# Fitting a nanobody to an archaeal RNA-binding protein

A lone tryptophan sits on a helix of this target, right after an arginine, in a site that also spans strands and loops rich in positive charge. The target is an RNA-binding protein from Thermoprotei, possibly just one domain of it, and the binder is a nanobody. Every structure and binding outcome here comes from computation, not measurement.

Target sequence: MSEPVIIRIGKKGITNSLLNELKEVLKKRKIVKVKLLRNFRETYEIDRWKVADLLSKKLGAKVVEIRGFTIILRQTKERVSTPLKDRNRKFQQ

Starting nanobody: QVQLQESGGGSVQAGGSLRLSCVASGSSLSEYTVDWYRQAPGKQRELVAGIRSNGRANYGDFVKGRFTISRDNAKNTVYLQMDSLKPEDTAVYYCAAIKADDYGDDYTYWGHGTQVTVSS

The two are predicted to dock like this:
Amino acid sequence: MSEPVIIRIGKKGITNSLLNELKEVLKKRKIVKVKLLRNFRETYEIDRWKVADLLSKKLGAKVVEIRGFTIILRQTKERVSTPLKDRNRKFQQ
Amino acid sequence: QVQLQESGGGSVQAGGSLRLSCVASGSSLSEYTVDWYRQAPGKQRELVAGIRSNGRANYGDFVKGRFTISRDNAKNTVYLQMDSLKPEDTAVYYCAAIKADDYGDDYTYWGHGTQVTVSS
């Protein structure tokens, strides 16, 4: 099993580009380590629980652990991907 | 290199209080973030509270103002005051000193843990 991918949050903060990158890593690898760099922590006076909660909600991911200034996220149990046709079948019962 | 030793754990009745201490040797804690973690049997270790070098403290929602973290740099000690204790607070409590480098890699030094047991 390879080590989790590490994504760093720096002075730009939590951008849409960062969130999209995290979504792709979680989709592909199921787990990601997010490291909060000094310039992020100092610039935004960050509360680690609030960052973890924000990422969890934005990504649909579970917070596995907050350890120091690293937040470990895991993809929640994969929802069964439902084709558009199955959605319409829901109403045809 | 920092060596940490927790103390102040023990058994109390629900509603009671304990004060945990984390004493450091080998290096000053003044530039570290110091966290308290807890781990109950069969559960994942969770971050309870942290205090930064500038004195700013943050807490997990599950303690809801029942716990207070503080630091006394002159004594090289961090405290966790735990009030209104519940059986769910039963765990081994660990302090950790954290120094992150410029690349975001955390250097974490752990204490040995102190048991807290809360009886209903």

Numbering is sequential along each chain, not by an antibody scheme. Mutations are always in the binder, and each variant is built on and compared with the current lead, the best design so far.

At the start, the binder's framework lies against the target's Arg48, Trp49 and the stretch from Glu65 to Gly68. The binder's CDR1 meets the target's Arg48 and Phe69, its CDR2 reaches Glu45, Ile46 and Trp49, and its acidic CDR3 pairs with Arg8, Lys35 and Arg38.

## D35N, R52F and Y103Q

Problem: Evaluate D35N, R52F and Y103Q together: is the predicted binder better, worse or equivalent?

Solution: Far worse, with no reliable docking. In the lead, Asp35 of CDR1 forms a salt bridge with the target's Arg48, Arg52 of CDR2 hydrogen-bonds to the target's Ile46 backbone, and the backbone of CDR3's Tyr103 bonds to the target's Arg8. Asparagine lacks aspartate's charge and phenylalanine cannot donate arginine's hydrogen bond, so either loss could matter. The starting design stays.

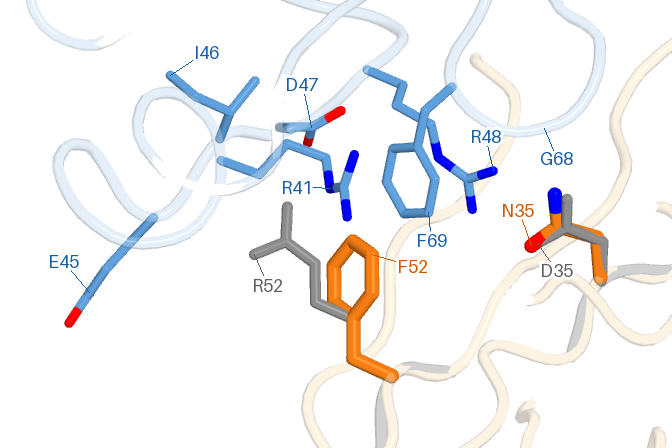
R52F and D35N, laid onto the lead's pose near the target's Ile46, Arg48 and Phe69, with old side chains gray, new ones orange and target residues blue. These views use one predicted model apiece and draw its polar contacts as dashes; the description keeps to bonds found in a majority of the models.

## Y59D

Problem: Is Y59D a good or a bad idea for predicted binding?

Solution: A bad idea; modelled binding drops. Tyr59 in CDR2 only grazes the target's Trp49, and aspartate grazes both Trp49 and Asp47, perhaps an unwelcome meeting of like charges. The binder's Phe62 gains contact with the target's Trp49, but the binder's Arg45 loses its salt bridge to the target's Glu65. Tyrosine stays.

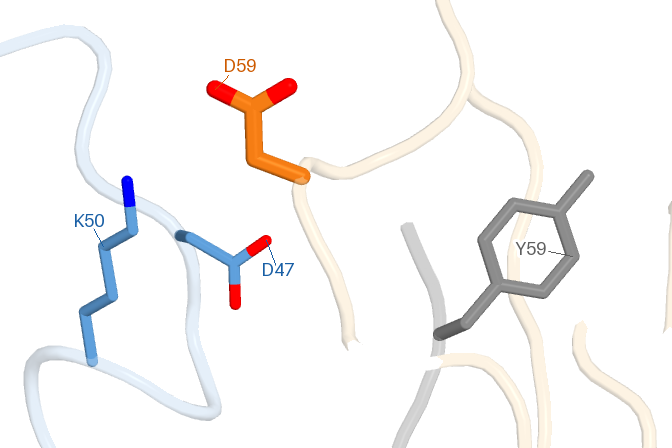
Y59D near the target's Asp47 and Lys50, with the old binder laid onto the new pose.

## D35E

Problem: What is the predicted verdict on D35E?

Solution: Strongly detrimental, with no trustworthy pose. Glutamate keeps the charge with which the binder's Asp35 pairs with the target's Arg48, but is one carbon longer. Since nothing else changes, the inference is that this spot demands a precise reach as well. Aspartate stays.

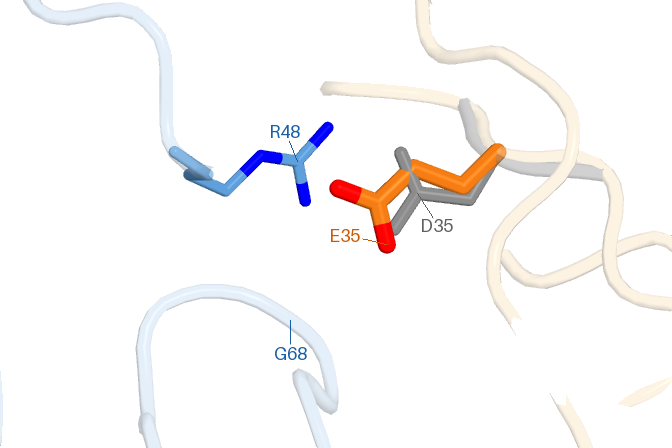
D35E, laid onto the lead's pose beside the target's Arg48 and Gly68.

## N58Y

Problem: Does N58Y make a better, worse or equivalent binder in the prediction?

Solution: A worse one. Asn58 in CDR2 rests against the target's Trp49. Tyrosine touches both Trp49 and the target's Asp47, and the binder's Tyr37 gains a hydrogen bond to the target's Ile66 backbone. The added contacts do not explain the decline, though the ring may be too bulky here. The lead is unchanged.

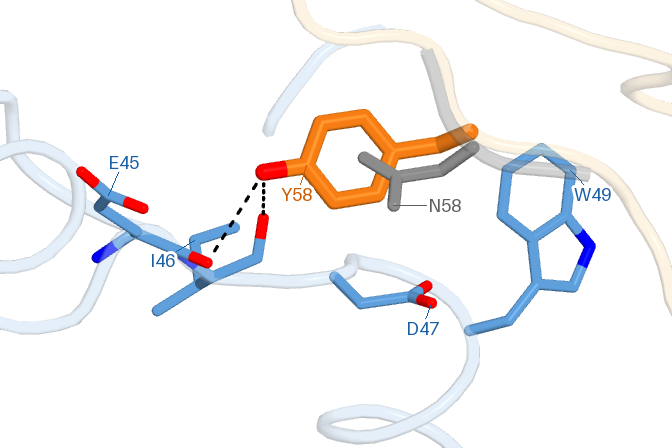
N58Y beside the target's Asp47 and Trp49.

## R52H, I98Y and A100H

Problem: R52H, I98Y and A100H: good idea or bad idea?

Solution: Bad idea; predicted binding falls. The binder's His52 lies against the target's Phe69 but gives up arginine's bond to the Ile46 backbone. In CDR3, Tyr98 adds the target's Arg67 to isoleucine's contact with Gly68. His100 bonds to the target's Arg41 and touches Phe69, where alanine only brushed Arg38 and Arg41. The lost bond may outweigh these gains, but the mutations cannot be judged separately. None is kept.

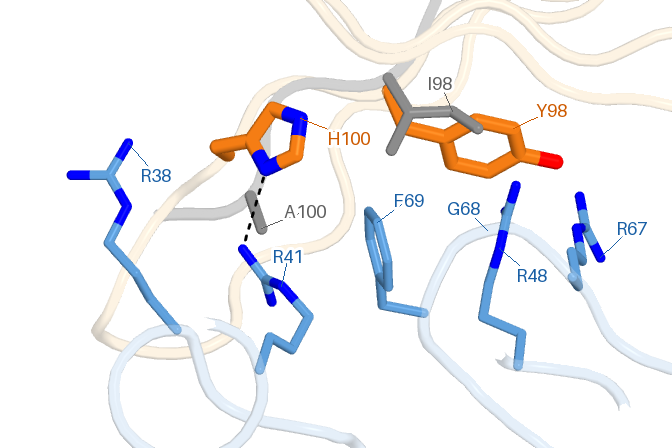
A100H and I98Y among the target's Arg41, Arg67, Gly68 and Phe69.

## D106Y

Problem: What verdict does the prediction give D106Y?

Solution: Detrimental. Asp106 in CDR3 touches the target's Phe69 and hydrogen-bonds to its backbone. Tyrosine still touches Phe69 but trades that bond for others, to the target's Leu36 backbone and Arg41, and leans on both residues. A short acid may suit this basic surface better than a neutral ring, even a well-connected one. Aspartate stays.

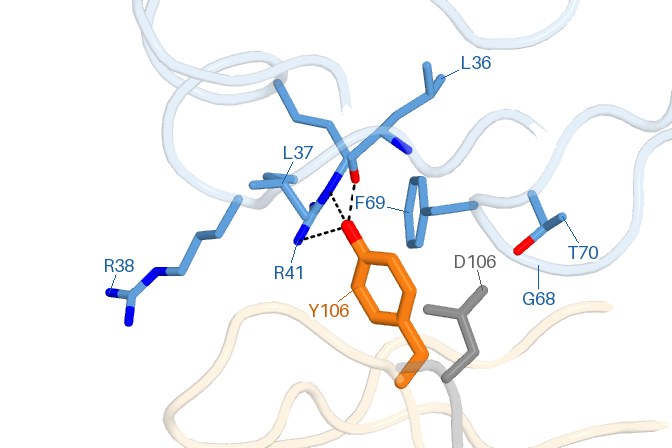
D106Y near the target's Leu36, Arg41 and Phe69.

## S28I and N58S

Problem: Evaluate S28I with N58S: better, worse or equivalent?

Solution: A better binder, by prediction. Position 28 in CDR1 makes no lasting target contact as serine or isoleucine. The binder's Ser58 only skims the target's Arg48 and Trp49, where asparagine sat against Trp49, while the backbone of the binder's Leu47 gains a hydrogen bond to Trp49. A smaller side chain may let the framework settle closer, although neither mutation is tested alone. Both enter the new lead.

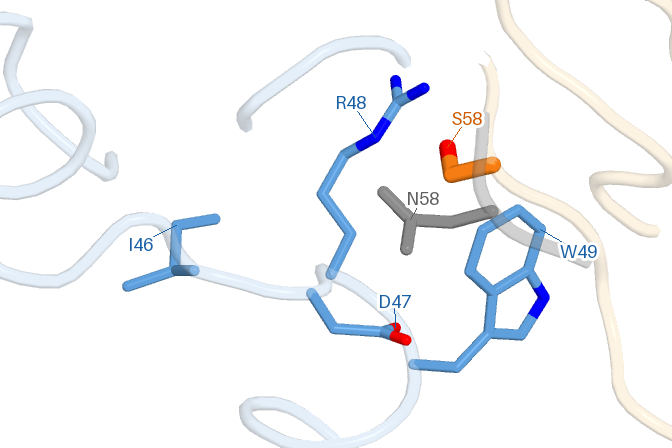
N58S beside the target's Arg48 and Trp49.

## R56Y, S58W and Y103W

Problem: Are R56Y, S58W and Y103W good or bad for modelled binding?

Solution: Very bad; no dependable complex emerges. In the current lead, all three positions touch the target lightly: Arg56 at the target's Glu45, Ser58 at its Arg48 and Trp49, and Tyr103 at its Arg8 and Leu37. Light contact need not mean spare room, and the new rings may crowd the interface. The lead stands.

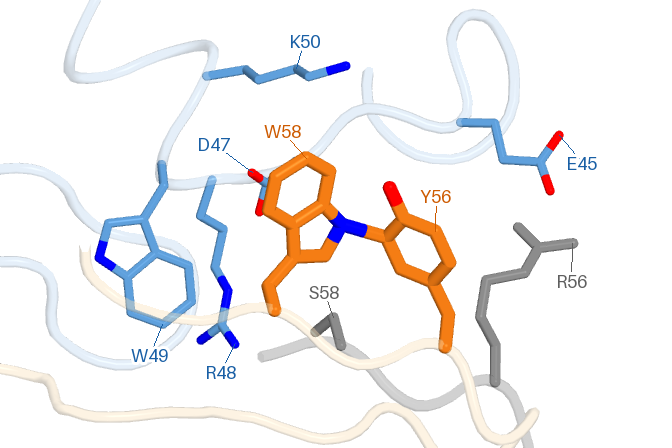
S58W and R56Y near the target's Glu45, Asp47 and Trp49.

## A100P

Problem: And the predicted verdict on A100P?

Solution: Beneficial. The binder's Ala100 hardly reaches the target's Arg41, whereas proline nestles against Arg41 and Phe69. Its ring offers nonpolar surface and may also stiffen CDR3.

Other contacts shift too. The backbones of the binder's Asp101 and Asp102 gain bonds to the target's Lys35 and Arg8, respectively. The binder's Asp105 loses its salt bridges to those residues, and its Asp106 loses the bond to the target's Phe69 backbone. The fit seems to outweigh these losses, and Pro100 joins the lead.

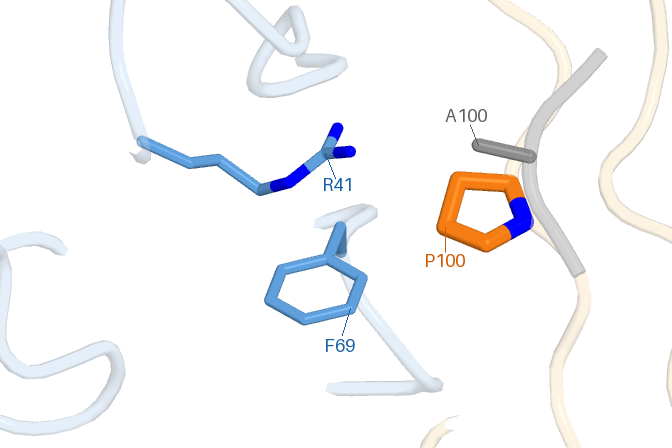
A100P beside the target's Arg41 and Phe69.

## T33I, S58A and D102S

Problem: Is the predicted binder better, worse or equivalent with T33I, S58A and D102S?

Solution: Worse. The binder's Ile33 and Ala58 keep their predecessors' contacts with the target's Phe69 and Trp49. In CDR3, Asp102 lies against the target's Leu37 and bonds to Arg8 and the Arg38 backbone, but serine merely brushes Leu37 and Arg38. The binder's Pro100 also loses its hold on the target's Arg41 and Phe69. Salt bridges gained by the binder's Asp105 and Asp106 apparently do not compensate. All three mutations are dropped.

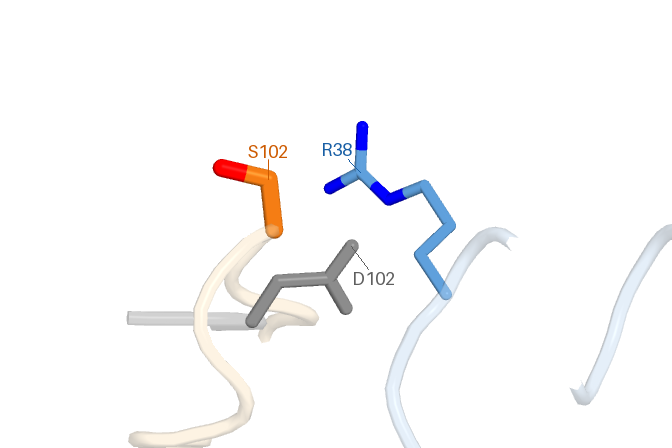
D102S near the target's Arg38, with the old binder laid onto the new pose.

## T33S and Y103L

Problem: Good idea or bad idea: T33S with Y103L?

Solution: Neither, really; predicted binding holds about steady. Like threonine, the binder's Ser33 touches the target's Phe69, though the binder's Arg52 loses contact with that ring. Leu103 bonds through its backbone to the target's Arg8, which tyrosine only grazed. Such a bond needs no particular side chain, which may explain the tolerance. The current lead remains.

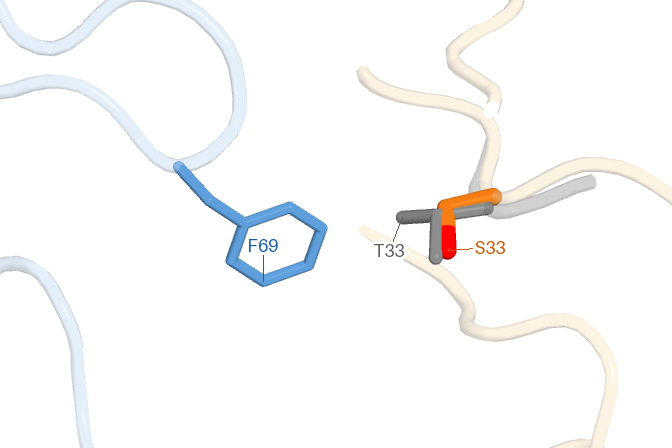
T33S beside the target's Phe69.

## D35E, Y59G and I98K

Problem: What is the computed verdict on D35E, Y59G and I98K?

Solution: Severely detrimental, with no credible docking. D35E, which alters the binder's salt bridge to the target's Arg48, has this effect alone and could account for it here. Glycine also removes a light touch on the target's Trp49, and lysine replaces isoleucine's contact with the target's Gly68 with a positive charge near arginines. Their own effects stay unknown, and nothing is kept.

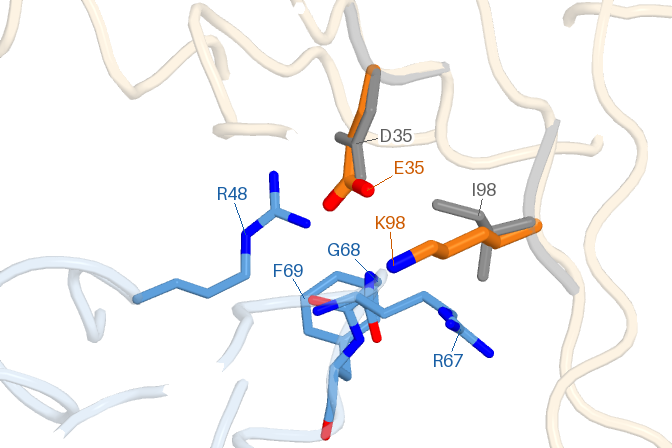
I98K and D35E, laid onto the lead's pose near the target's Arg48, Arg67 and Gly68.

## R56Y and S58W

Problem: Evaluate R56Y and S58W as a pair: better, worse or equivalent?

Solution: Far worse in the prediction, again without a reliable pose. The lead's Arg56 and Ser58 now sit against the target's Glu45 and Trp49. The pair is damaging even without Y103W, perhaps through bulk, lost positive charge, or both. The lead is retained.

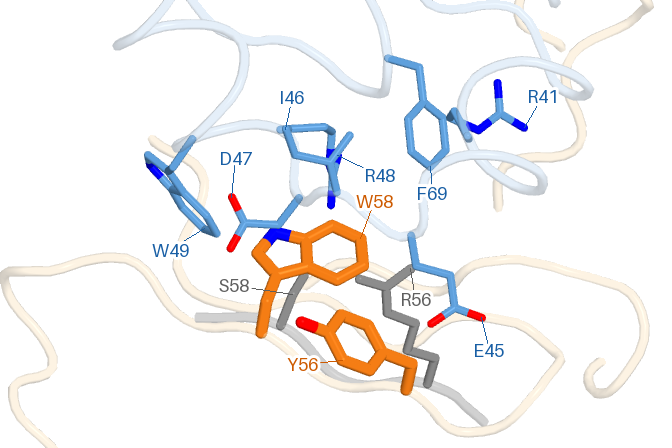
S58W and R56Y near the target's Glu45, Arg48 and Trp49.

## D105E and D106E

Problem: Is lengthening these CDR3 acids, with D105E and D106E, a good or a bad idea?

Solution: A bad one; expected binding weakens. The lead's Asp105 brushes the target's Lys35, and its Asp106 forms a salt bridge with that lysine. Glu105 makes no lasting contact, and Glu106 hydrogen-bonds to the target's Thr70 instead. The binder's Tyr37 also loses contact with the target's Arg67. The longer chains seem to misplace their charges, and both aspartates stay.

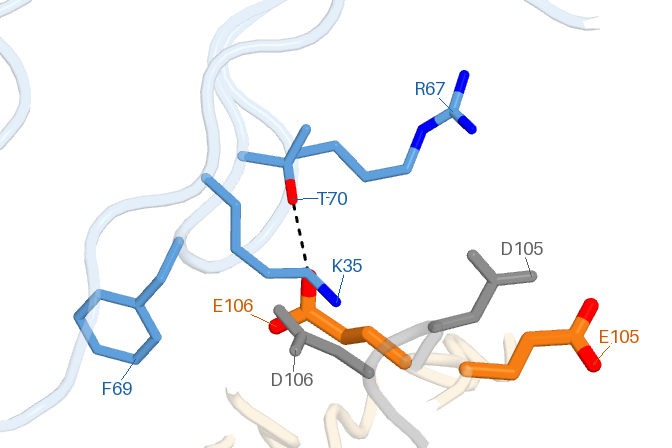
D106E and D105E near the target's Lys35 and Thr70.

## S58L and P100D

Problem: Verdict on S58L with P100D?

Solution: Predicted to be detrimental. The binder's Leu58 meets the target's Asp47 instead of Trp49. Its Asp100 gains a backbone bond to the target's Arg38 but abandons proline's contacts with Arg41 and Phe69. Despite some new contacts elsewhere, the binder's Arg52 loses its bond to the target's Ile46, and its Leu47 leaves the target's Arg48. Either mutation could unsettle the fit, and neither is kept.

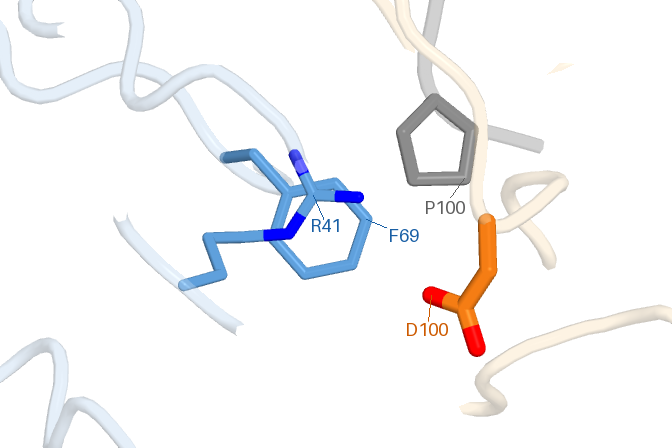
P100D near the target's Arg41 and Phe69, with the old binder laid onto the new pose.

## I98N, G104H and T108I

Problem: Do I98N, G104H and T108I, all in CDR3, give a better, worse or equivalent binder?

Solution: A better one, as modelled. Asn98 only skims the target's Gly68 and Phe69, where isoleucine pressed on Gly68. His104 keeps glycine's backbone bond to the target's Lys35. Ile108 lies against the target's Arg67, with which threonine had no lasting contact, while the binder's Tyr37 leaves Arg67 and bonds to the target's Ile66 backbone. Isoleucine may suit the nonpolar stem of that arginine, but the credit belongs to the trio, and all three enter the lead.

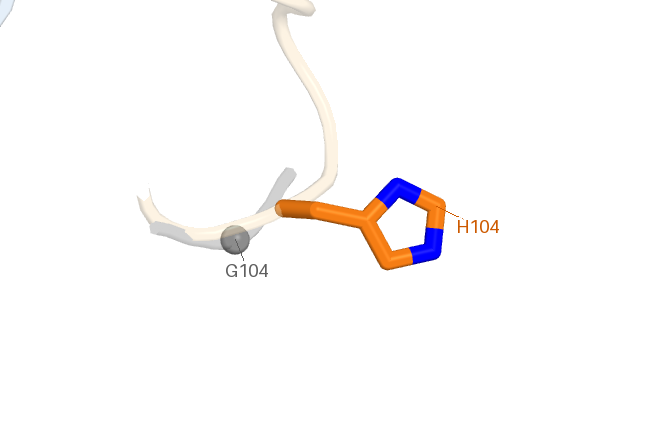
G104H, with no target residue close enough to be drawn.

## S58I and Y59L

Problem: S58I with Y59L: good or bad for predicted binding?

Solution: Very bad; modelled binding drops sharply. The binder's Ile58 still rests on the target's Trp49, and its Leu59 grazes that ring as tyrosine did. These contacts do not explain the fall, though it fits the poor showing of other variants with a large residue at 58. The lead stays.

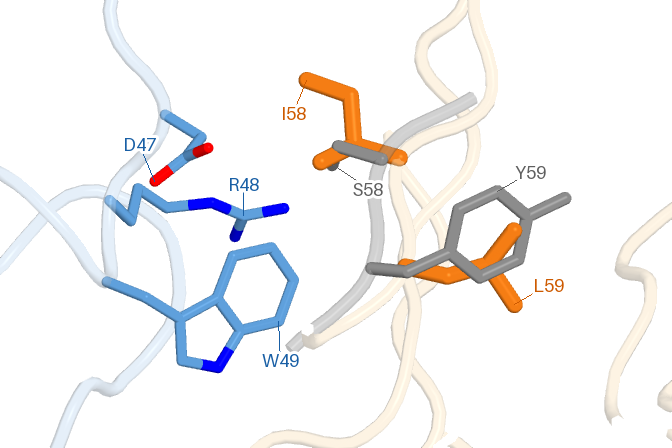
S58I and Y59L near the target's Asp47, Arg48 and Trp49.

## What this target wants

The best design carries S28I, N58S, I98N, A100P, G104H and T108I. It is predicted to bind far better than the start, with a confidently modelled interface.

Final nanobody: QVQLQESGGGSVQAGGSLRLSCVASGSILSEYTVDWYRQAPGKQRELVAGIRSNGRASYGDFVKGRFTISRDNAKNTVYLQMDSLKPEDTAVYYCAANKPDDYHDDYIYWGHGTQVTVSS

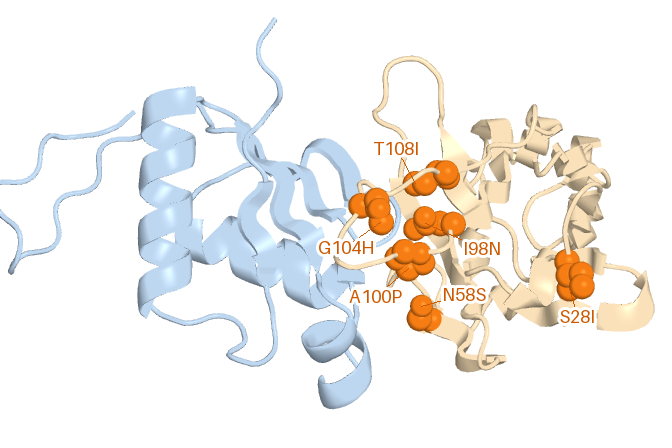
The final complex, with the target pale blue, the binder pale orange and side chains that differ from the start as orange spheres.

The predictions favor aspartate at binder position 35, paired with the target's Arg48; even glutamate is poorly tolerated. The unmutated framework supplies a broad base: Leu47 against the target's Arg48, Trp49 and Ile66, Tyr37 bonded to the target's Ile66 and Gly68 backbones, and Arg45 paired with the target's Glu65.

In CDR2, the favored designs keep Arg52 and Arg56, whose long side chains offer hydrogen bonds to the target's backbone around Glu45 and Ile46. They place a small serine at 58 against the target's Trp49 and keep Tyr59.

In CDR3, the predictions favor proline at 100 against the target's Arg41 and Phe69, and short acids at 102, near the target's Arg38, and 106, paired with its Lys35. Asn98, His104 and Ile108 are supported only as a group. Binder positions 33 and 103 accept at least serine and leucine.

The predictions argue against bulk at 58, an acid at 59, lengthening the interface aspartates, and assuming that more contacts mean a better binder.